Tuning a nanobody against a Microcystis tetratricopeptide repeat protein

The target is a tetratricopeptide repeat protein from Microcystis, possibly just one domain of it: MSVWGKSSYSRYVRGKFSYNFRGEIYKRQKRYPEALQDYQKLLELDEKNLIAITNIGLIHYEQGDLNLASSQFQKSLEINPQSAENQLALAVTLYRQGNTGKAIKLAKSALKIDPEFSQVETLQKNLWGDKIIADARKLLSQL

The starting nanobody, numbered sequentially along its chain: DVQLQASGGGSVQAGGSLRLSCVASQNIVRHFYMGWYRQVPGSQRERVALIYGGDIDYAGSVEGRFTISRDNAKNSIYLQMNNLKPEDSAVYYCRAFRLGDYWGQGTQVTVSS

In silico complex, binder last:
């Protein structure tokens, strides 16, 4: 057993919480480079961390980098296909890219998993940015 | 406004178990960092356990003995406390934080030798 048994594991988990929490603070402040740095450090600790991948996608969306946002949301869904949040985020991205038919299908799938995502309050509670919320409102109104 | 109601405290002998519950008045448990903290008079509140997403963090002094869990449908978190020791005696508070920072009123846990 290594000298870092439970103690090393506790530091690993605390590291993940710290990067996520600080990344969220930076994201709310629209300090996107700092937020991305913290989420990238979180991925170095846990390469399949859905929270980090989702938040990187949300940041790219707010920066107008729709292809990068789409890539992150697709990566999240490869890890967890049942993520209502990432299905809706990808649906909104597809909608913005002009793929309305696929966007509507995927948005309906997301709401089947978690109907609360039809409400803007839920998106706000998940710290979605202004651009993706505005586009989500438009997509959701067409369901 | 968000209110958190903690319950399940009580008196128990060393080696015993207790289960704490915390119910939120609004649908926030799945969206917030949720946790348990404890406080002995004269000291600062110390983190016992945190849960967010799929990650859980325990204080070293309780790891292996305490288990935090959540039930998103009931908008609740729980703390299963096993193999309790006198040094676990404290007021236990649940906390929800992210956009806001909310604390429950606390529930007393007393562990006698």
């Amino acid at each position: 057993m290594s000298v870092w048994g439970k103690s090393s594991y506790s530091r690993y988990v605390r590291g993940k919480f710290s990067y996520n929490f600080r990344g969220e603070i930076y994201k709310r402040q629209k300090r996107y480079p700092e937020a991305l740095q913290d989420y990238q450090k979180l991925l170095e600790l846990d390469e399949k961390n859905l929270i980090a991948i989702t938040n990187i996608g949300l940041i790219h969306y707010e920066q107008g980098d729709l292809n990068l946002a789409s890539s992150q949301f697709q990566k999240s869904l490869e890890i967890n296909p049942q993520s209502a949040e990432n299905q809706l985020a990808l649906a909104v991205t597809l909608y913005r890219q002009g793929n309305t038919g696929k966007a509507i299908k995927l948005a309906k799938s997301a709401l089947k998993i978690d109907p609360e995502f039809s409400q803007v309050e839920t998106l706000q509670k998940n710290l979605w940015g202004d651009k993706i919320i505005a586009d989500a409102r438009k997509l959701l109104s067409q369901l | 406004d968000v209110q958190l109601q903690a319950s399940g405290g009580g008196s128990v002998q060393a080696g015993g178990s207790l289960r704490l519950s915390c119910v939120a008045s609004q649908n926030i448990v799945r969206h917030f960092y949720m946790g348990w903290y404890r406080q002995v008079p004269g000291s600062q509140r110390e983190r016992v356990a945190l849960i967010y997403g799929g990650d859980i963090d325990y204080a070293g002094s309780v790891e292996g003995r305490f288990t935090i869990s959540r039930d998103n449908a009931k908008n609740s978190i729980y703390l299963q406390m096993n193999n309790l020791k006198p040094e676990d005696s404290a007021v236990y508070y649940c906390r929800a934080f992210r956009l806001g920072d909310y604390w429950g009123q606390g529930t007393q846990v007393t562990v006698s030798s």

Every structure and every change in binding here is computed, not measured.

Step 1. The nanobody's His31, in CDR1, rests against the target's Lys125 and hydrogen-bonds to Asn126. Is His31 to Tyr predicted to gain affinity? Result: Yes, modelled affinity improves, and this variant becomes the current lead. Tyr31 lies against both target residues, and its larger ring probably covers enough surface to outweigh the lost hydrogen bond.

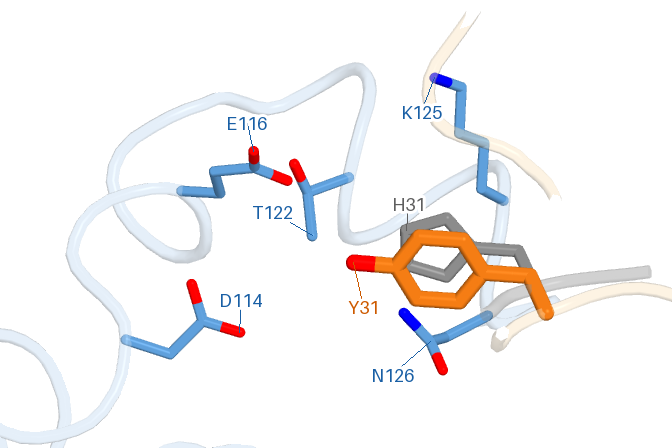
His31 to Tyr near the target's Lys125 and Asn126, with the old side chain gray, the new one orange and target residues blue. Dashes in these pictures mark polar contacts in a single prediction; the text goes by what most predictions agree on, which may be fewer bonds.

Step 2. Tyr31 covers the target's Lys125 and Asn126. In CDR2, Asp55 forms a salt bridge with the target's Lys16, touches Phe17 and sits near the like-charged Asp46. Would Tyr31 to Arg plus Asp55 to Asn likely compromise the nanobody's hold? Result: Yes, the predicted hold is far weaker. No reliable binding arrangement emerges, and the two swaps' effects cannot be separated here.

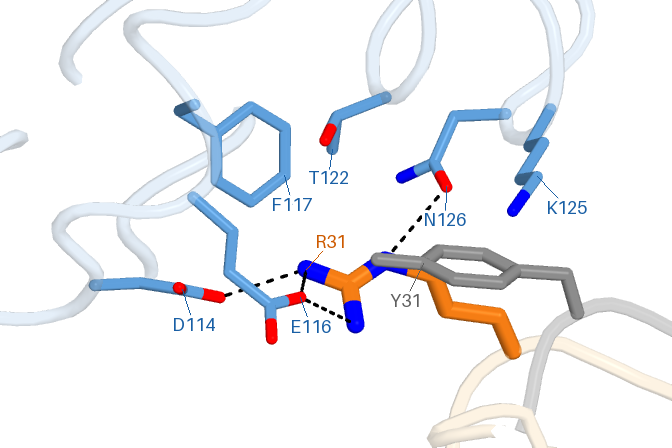
Tyr31 to Arg, with the target's Glu116, Lys125 and Asn126.

Step 3. Does Tyr31 to Val, replacing the ring that spans the target's Lys125 and Asn126, hurt or help predicted binding? Result: It hurts. Val31 reaches only Lys125, so this short, branched side chain seems too small to cover the patch.

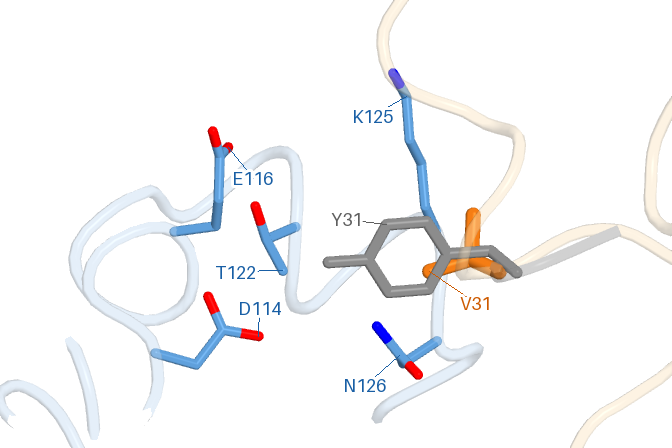
Tyr31 to Val beside the target's Lys125 and Asn126.

Step 4. In CDR2, Leu50 and Tyr52 both lean on the target's Phe17, and Tyr52 also touches Ile51 and hydrogen-bonds to Glu24. True or false: with Leu50 to Phe and Tyr52 to Gly, predicted binding is less tight than the current lead's? Result: True, by a large margin, and the modelled placement becomes uncertain. Glycine may leave a hole, phenylalanine may crowd its neighbors, or both.

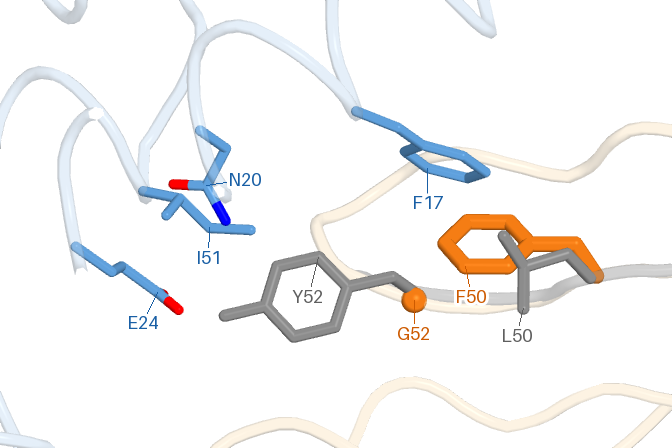
Leu50 to Phe and Tyr52 to Gly, overlaid on the current lead's pose near the target's Phe17, Glu24 and Ile51.

Step 5. CDR1's Arg30 forms a salt bridge with the target's Asp114, while Asp55 pairs with the target's Lys16 and touches Phe17. Is Arg30 to His with Asp55 to Tyr expected to raise affinity? Result: No, predicted affinity falls sharply. With no trustworthy structure, the cause is unclear, though a bulky ring may fit poorly at position 55.

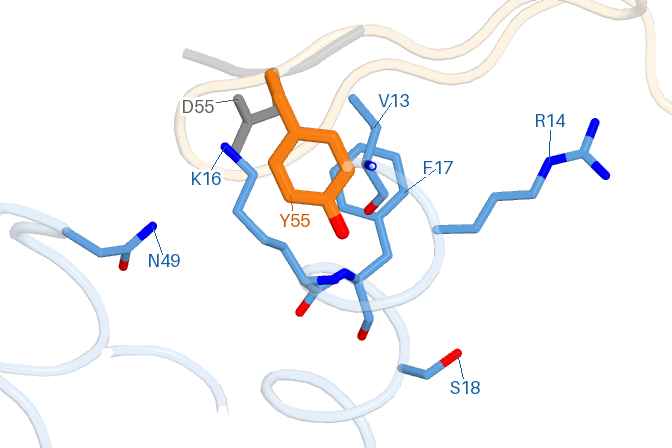
Asp55 to Tyr, overlaid on the current lead's pose near the target's Lys16, Phe17 and Asn49.

Step 6. Tyr31 still lies against the target's Lys125 and Asn126. Would Tyr31 to Arg alone likely compromise the hold? Result: Yes, the predicted hold loosens. Arg31 gains a salt bridge with the target's Glu116 but gives up the ring's packing, and the nanobody's Asn27 and Arg98 lose hydrogen bonds to the target's Lys125. One charge pair apparently cannot repay that. The drop is smaller than in step 2, suggesting Asn55 added to the damage there.

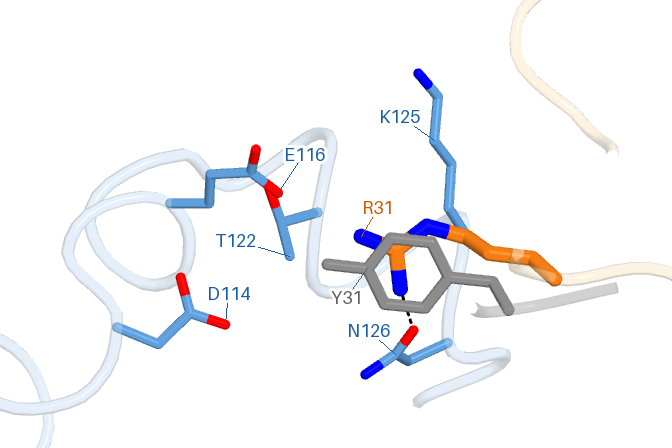
Tyr31 to Arg amid the target's Asp114, Glu116, Lys125 and Asn126.

Step 7. Tyr58, in CDR2, only grazes the target's Ser10 and Arg14. Does Tyr58 to Asp hurt or help predicted binding? Result: Neither, and the current lead stays. Asp58 makes no lasting contact, although its neighbor Asp57 gains a hydrogen bond to the target's Ser10. The position seems too peripheral to matter much.

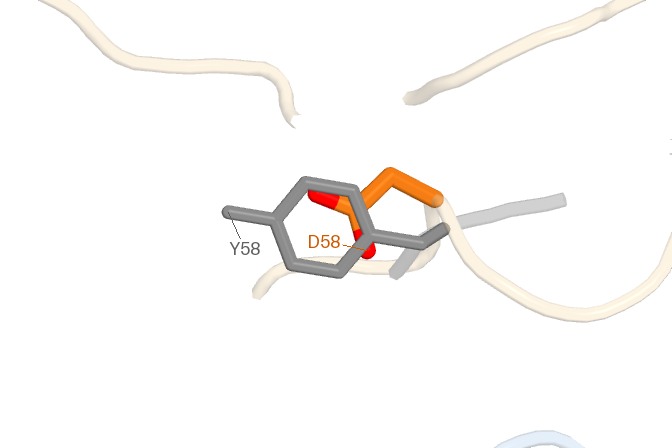
Tyr58 to Asp, with no target residue close enough to be drawn.

Step 8. CDR1's Tyr33 sits against the target's Phe17 and Phe21, hydrogen-bonding to Asn20 and the backbone of Phe21. True or false: the Tyr33 to Phe variant is predicted to bind less tightly? Result: True. Phe33 touches the target's Asn20, Phe21 and Glu24, but loses Phe17 and both hydrogen bonds. The hydroxyl probably anchors the ring to this helix.

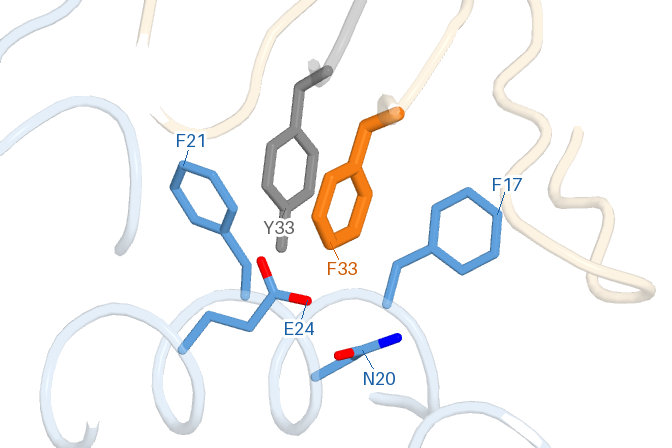
Tyr33 to Phe, facing the target's Phe17, Asn20, Phe21 and Glu24.

Step 9. Phe97, in CDR3, meets the ring of the target's Phe21. Is Phe97 to Trp predicted to gain affinity? Result: No, computed affinity drops. Trp97 reaches nothing beyond that same ring, while the nanobody's Tyr33 loses the target's Phe17 and gains a hydrogen bond to Glu24. The extra bulk may nudge Tyr33 out of place.

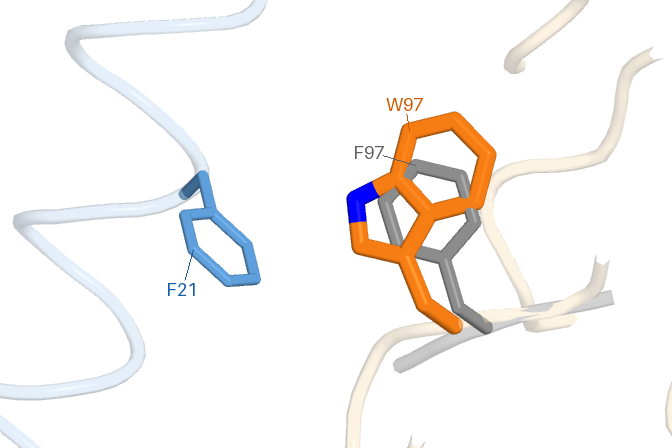
Phe97 to Trp next to the target's Phe21.

Step 10. CDR2's Ile56 brushes the target's Val13 and Phe17, and Phe97 rests on the target's Phe21. Would Ile56 to Arg plus Phe97 to Ile likely compromise the hold? Result: Yes, it is predicted to weaken. Arg56 stays as marginal as isoleucine was, while Ile97 loses steady contact with the target. The missing ring is a plausible cause, but neither swap is tested alone.

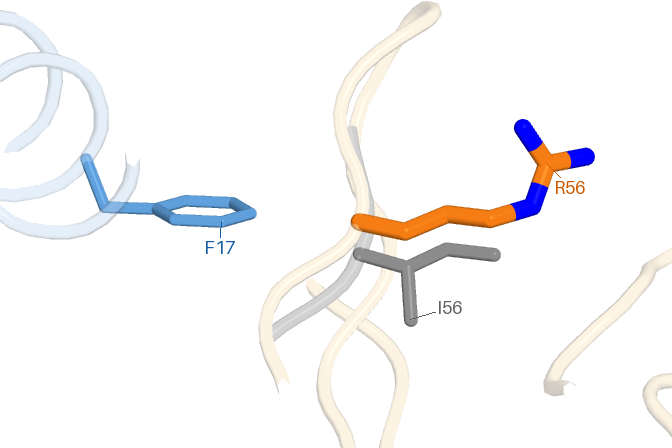
Ile56 to Arg near the target's Phe17.

Step 11. Asp57, in CDR2, touches the target's Phe17 and forms a salt bridge with Arg14. Does Asp57 to Gln hurt or help predicted binding? Result: Neither, so the swap is not kept. The nanobody shifts, Gln57 retains only the Phe17 contact, and Asp55 gains a hydrogen bond to the target's Asn49. The salt bridge looks dispensable, or its loss is offset.

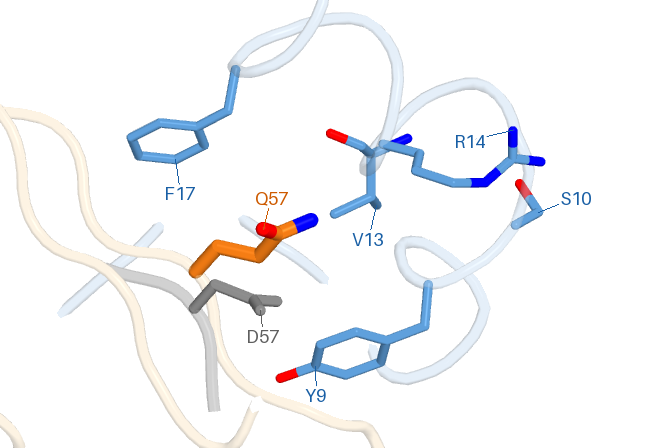
Asp57 to Gln, with the target's Val13, Arg14 and Phe17.

Step 12. Asp55 pairs with the target's Lys16 and touches Phe17, close to the negative Asp46. True or false: the Asp55 to Leu variant is predicted to bind less tightly? Result: False. Modelled binding is far tighter, and this becomes the current lead, carrying Tyr31 and Leu55.

Leu55 nestles among the target's Lys16, Phe17, Asn20 and Ile51. The nanobody shifts, letting its Tyr33 hydrogen-bond to the target's Glu24 and its framework Arg47 reach Trp4. Filling a largely greasy site and removing a repulsion probably outweigh the salt bridge. Asn and Tyr also remove the charge and fare badly in their paired swaps, so leucine's shape and nonpolar character may be what counts.

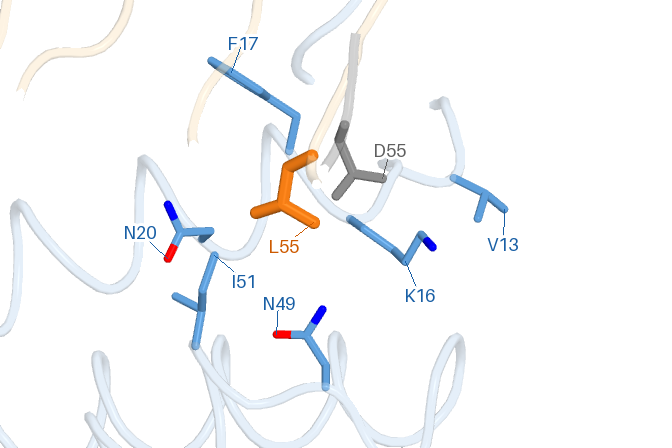
Asp55 to Leu among the target's Lys16, Phe17, Asn20 and Ile51.

Step 13. Gly54, in CDR2, has only glancing contact with the target's Ile51. Is Gly54 to Leu expected to raise affinity? Result: No, predicted affinity falls steeply. Leu54 gets no better purchase, and the nanobody's Arg47 and Phe97 lose the target's Trp4 and Val3, though Tyr31 gains some packing. These contacts hardly explain so large a drop. The loop may need a backbone bend that glycine adopts most easily.

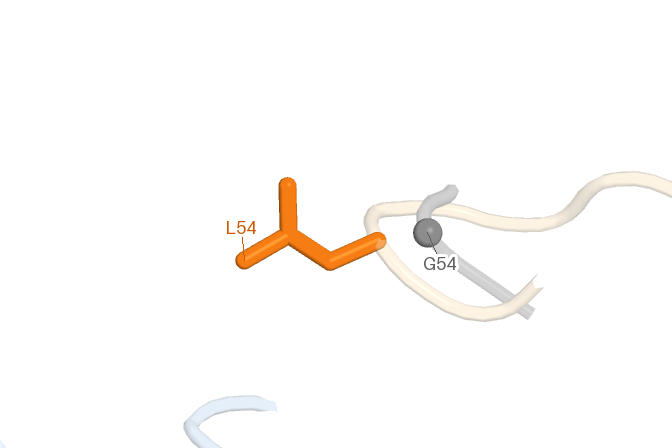
Gly54 to Leu, with no target residue near enough to show.

Step 14. The nanobody's own Ile51, in CDR2, skims the target's Phe17. Would Ile51 to Leu likely compromise the hold? Result: Unlikely. The predicted hold is about the same, and the current lead stands. Leu51 is just as marginal a contact, as one might expect from a similar side chain that probably faces into the nanobody.

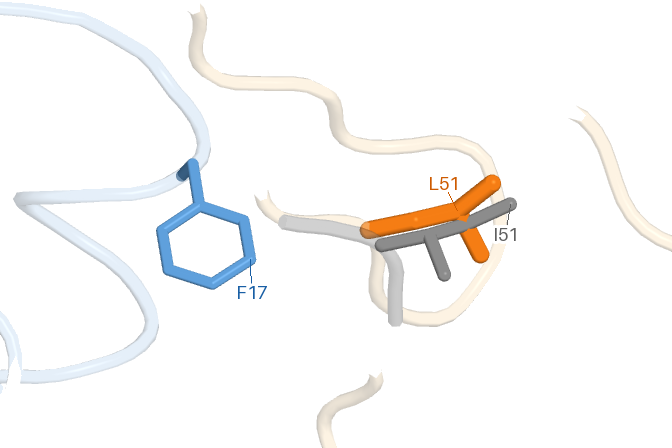
The nanobody's Ile51 to Leu near the target's Phe17.

Step 15. In the current lead, Arg30 forms salt bridges with the target's Asp114 and Glu116, and Tyr52 lies against the target's Phe17, Asn20 and Ile51. Does Arg30 to Ser with Tyr52 to Phe hurt or help predicted binding? Result: It helps, and both swaps are kept. Ser30 makes no steady contact, while Phe52 holds on to the target's Phe17 and Ile51. Tyr52 no longer has a hydrogen bond to the target at this stage, so shedding its hydroxyl may suit these greasy neighbors. Still, the contacts do not clearly explain the gain, and neither swap can claim it alone.

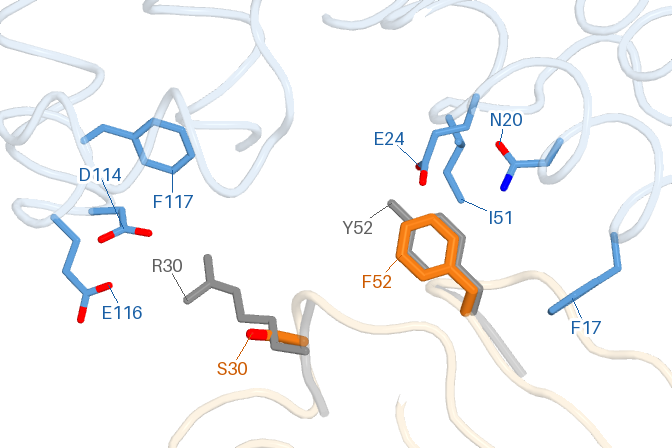
Arg30 to Ser and Tyr52 to Phe, with the target's Phe17, Ile51, Asp114 and Glu116.

The best design overall combines Ser30, Tyr31, Phe52 and Leu55. It has a confidently modelled interface and is predicted to bind far better than the starting nanobody: DVQLQASGGGSVQAGGSLRLSCVASQNIVSYFYMGWYRQVPGSQRERVALIFGGLIDYAGSVEGRFTISRDNAKNSIYLQMNNLKPEDSAVYYCRAFRLGDYWGQGTQVTVSS

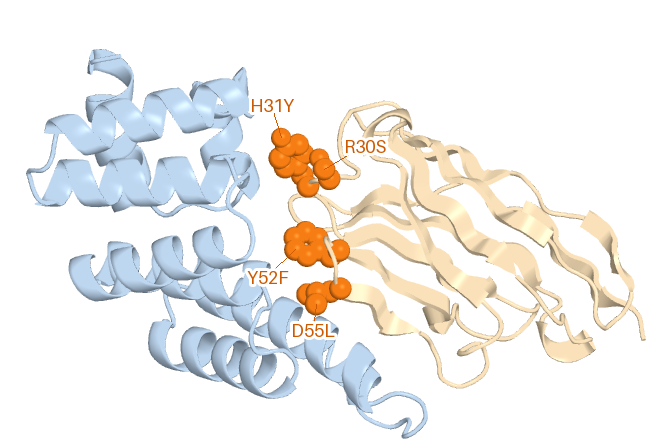
The whole final complex, with the target pale blue, the nanobody pale orange and side chains that differ from the start as orange spheres.

So what does this target want? The predictions favor close nonpolar packing around its Phe17 and Ile51, supplied by the nanobody's Leu55 and Phe52, with Leu50 also covering Phe17. They favor tyrosine at nanobody position 33, where the hydroxyl reaches the target's Asn20 and Glu24, and phenylalanine at 97 against the target's Phe21. At position 31, tyrosine does best across the target's Lys125 and Asn126. In CDR3, the untested Arg98 pairs with the target's Glu24 and joins Leu99 on the target's Leu127.

The predictions argue against valine or arginine at nanobody position 31, removing the hydroxyl at 33, enlarging the ring at 97 and putting leucine in place of Gly54. They also give little reason to chase salt bridges at positions 30, 31, 55 or 57, where a well-fitted side chain appears to matter more than a matching charge.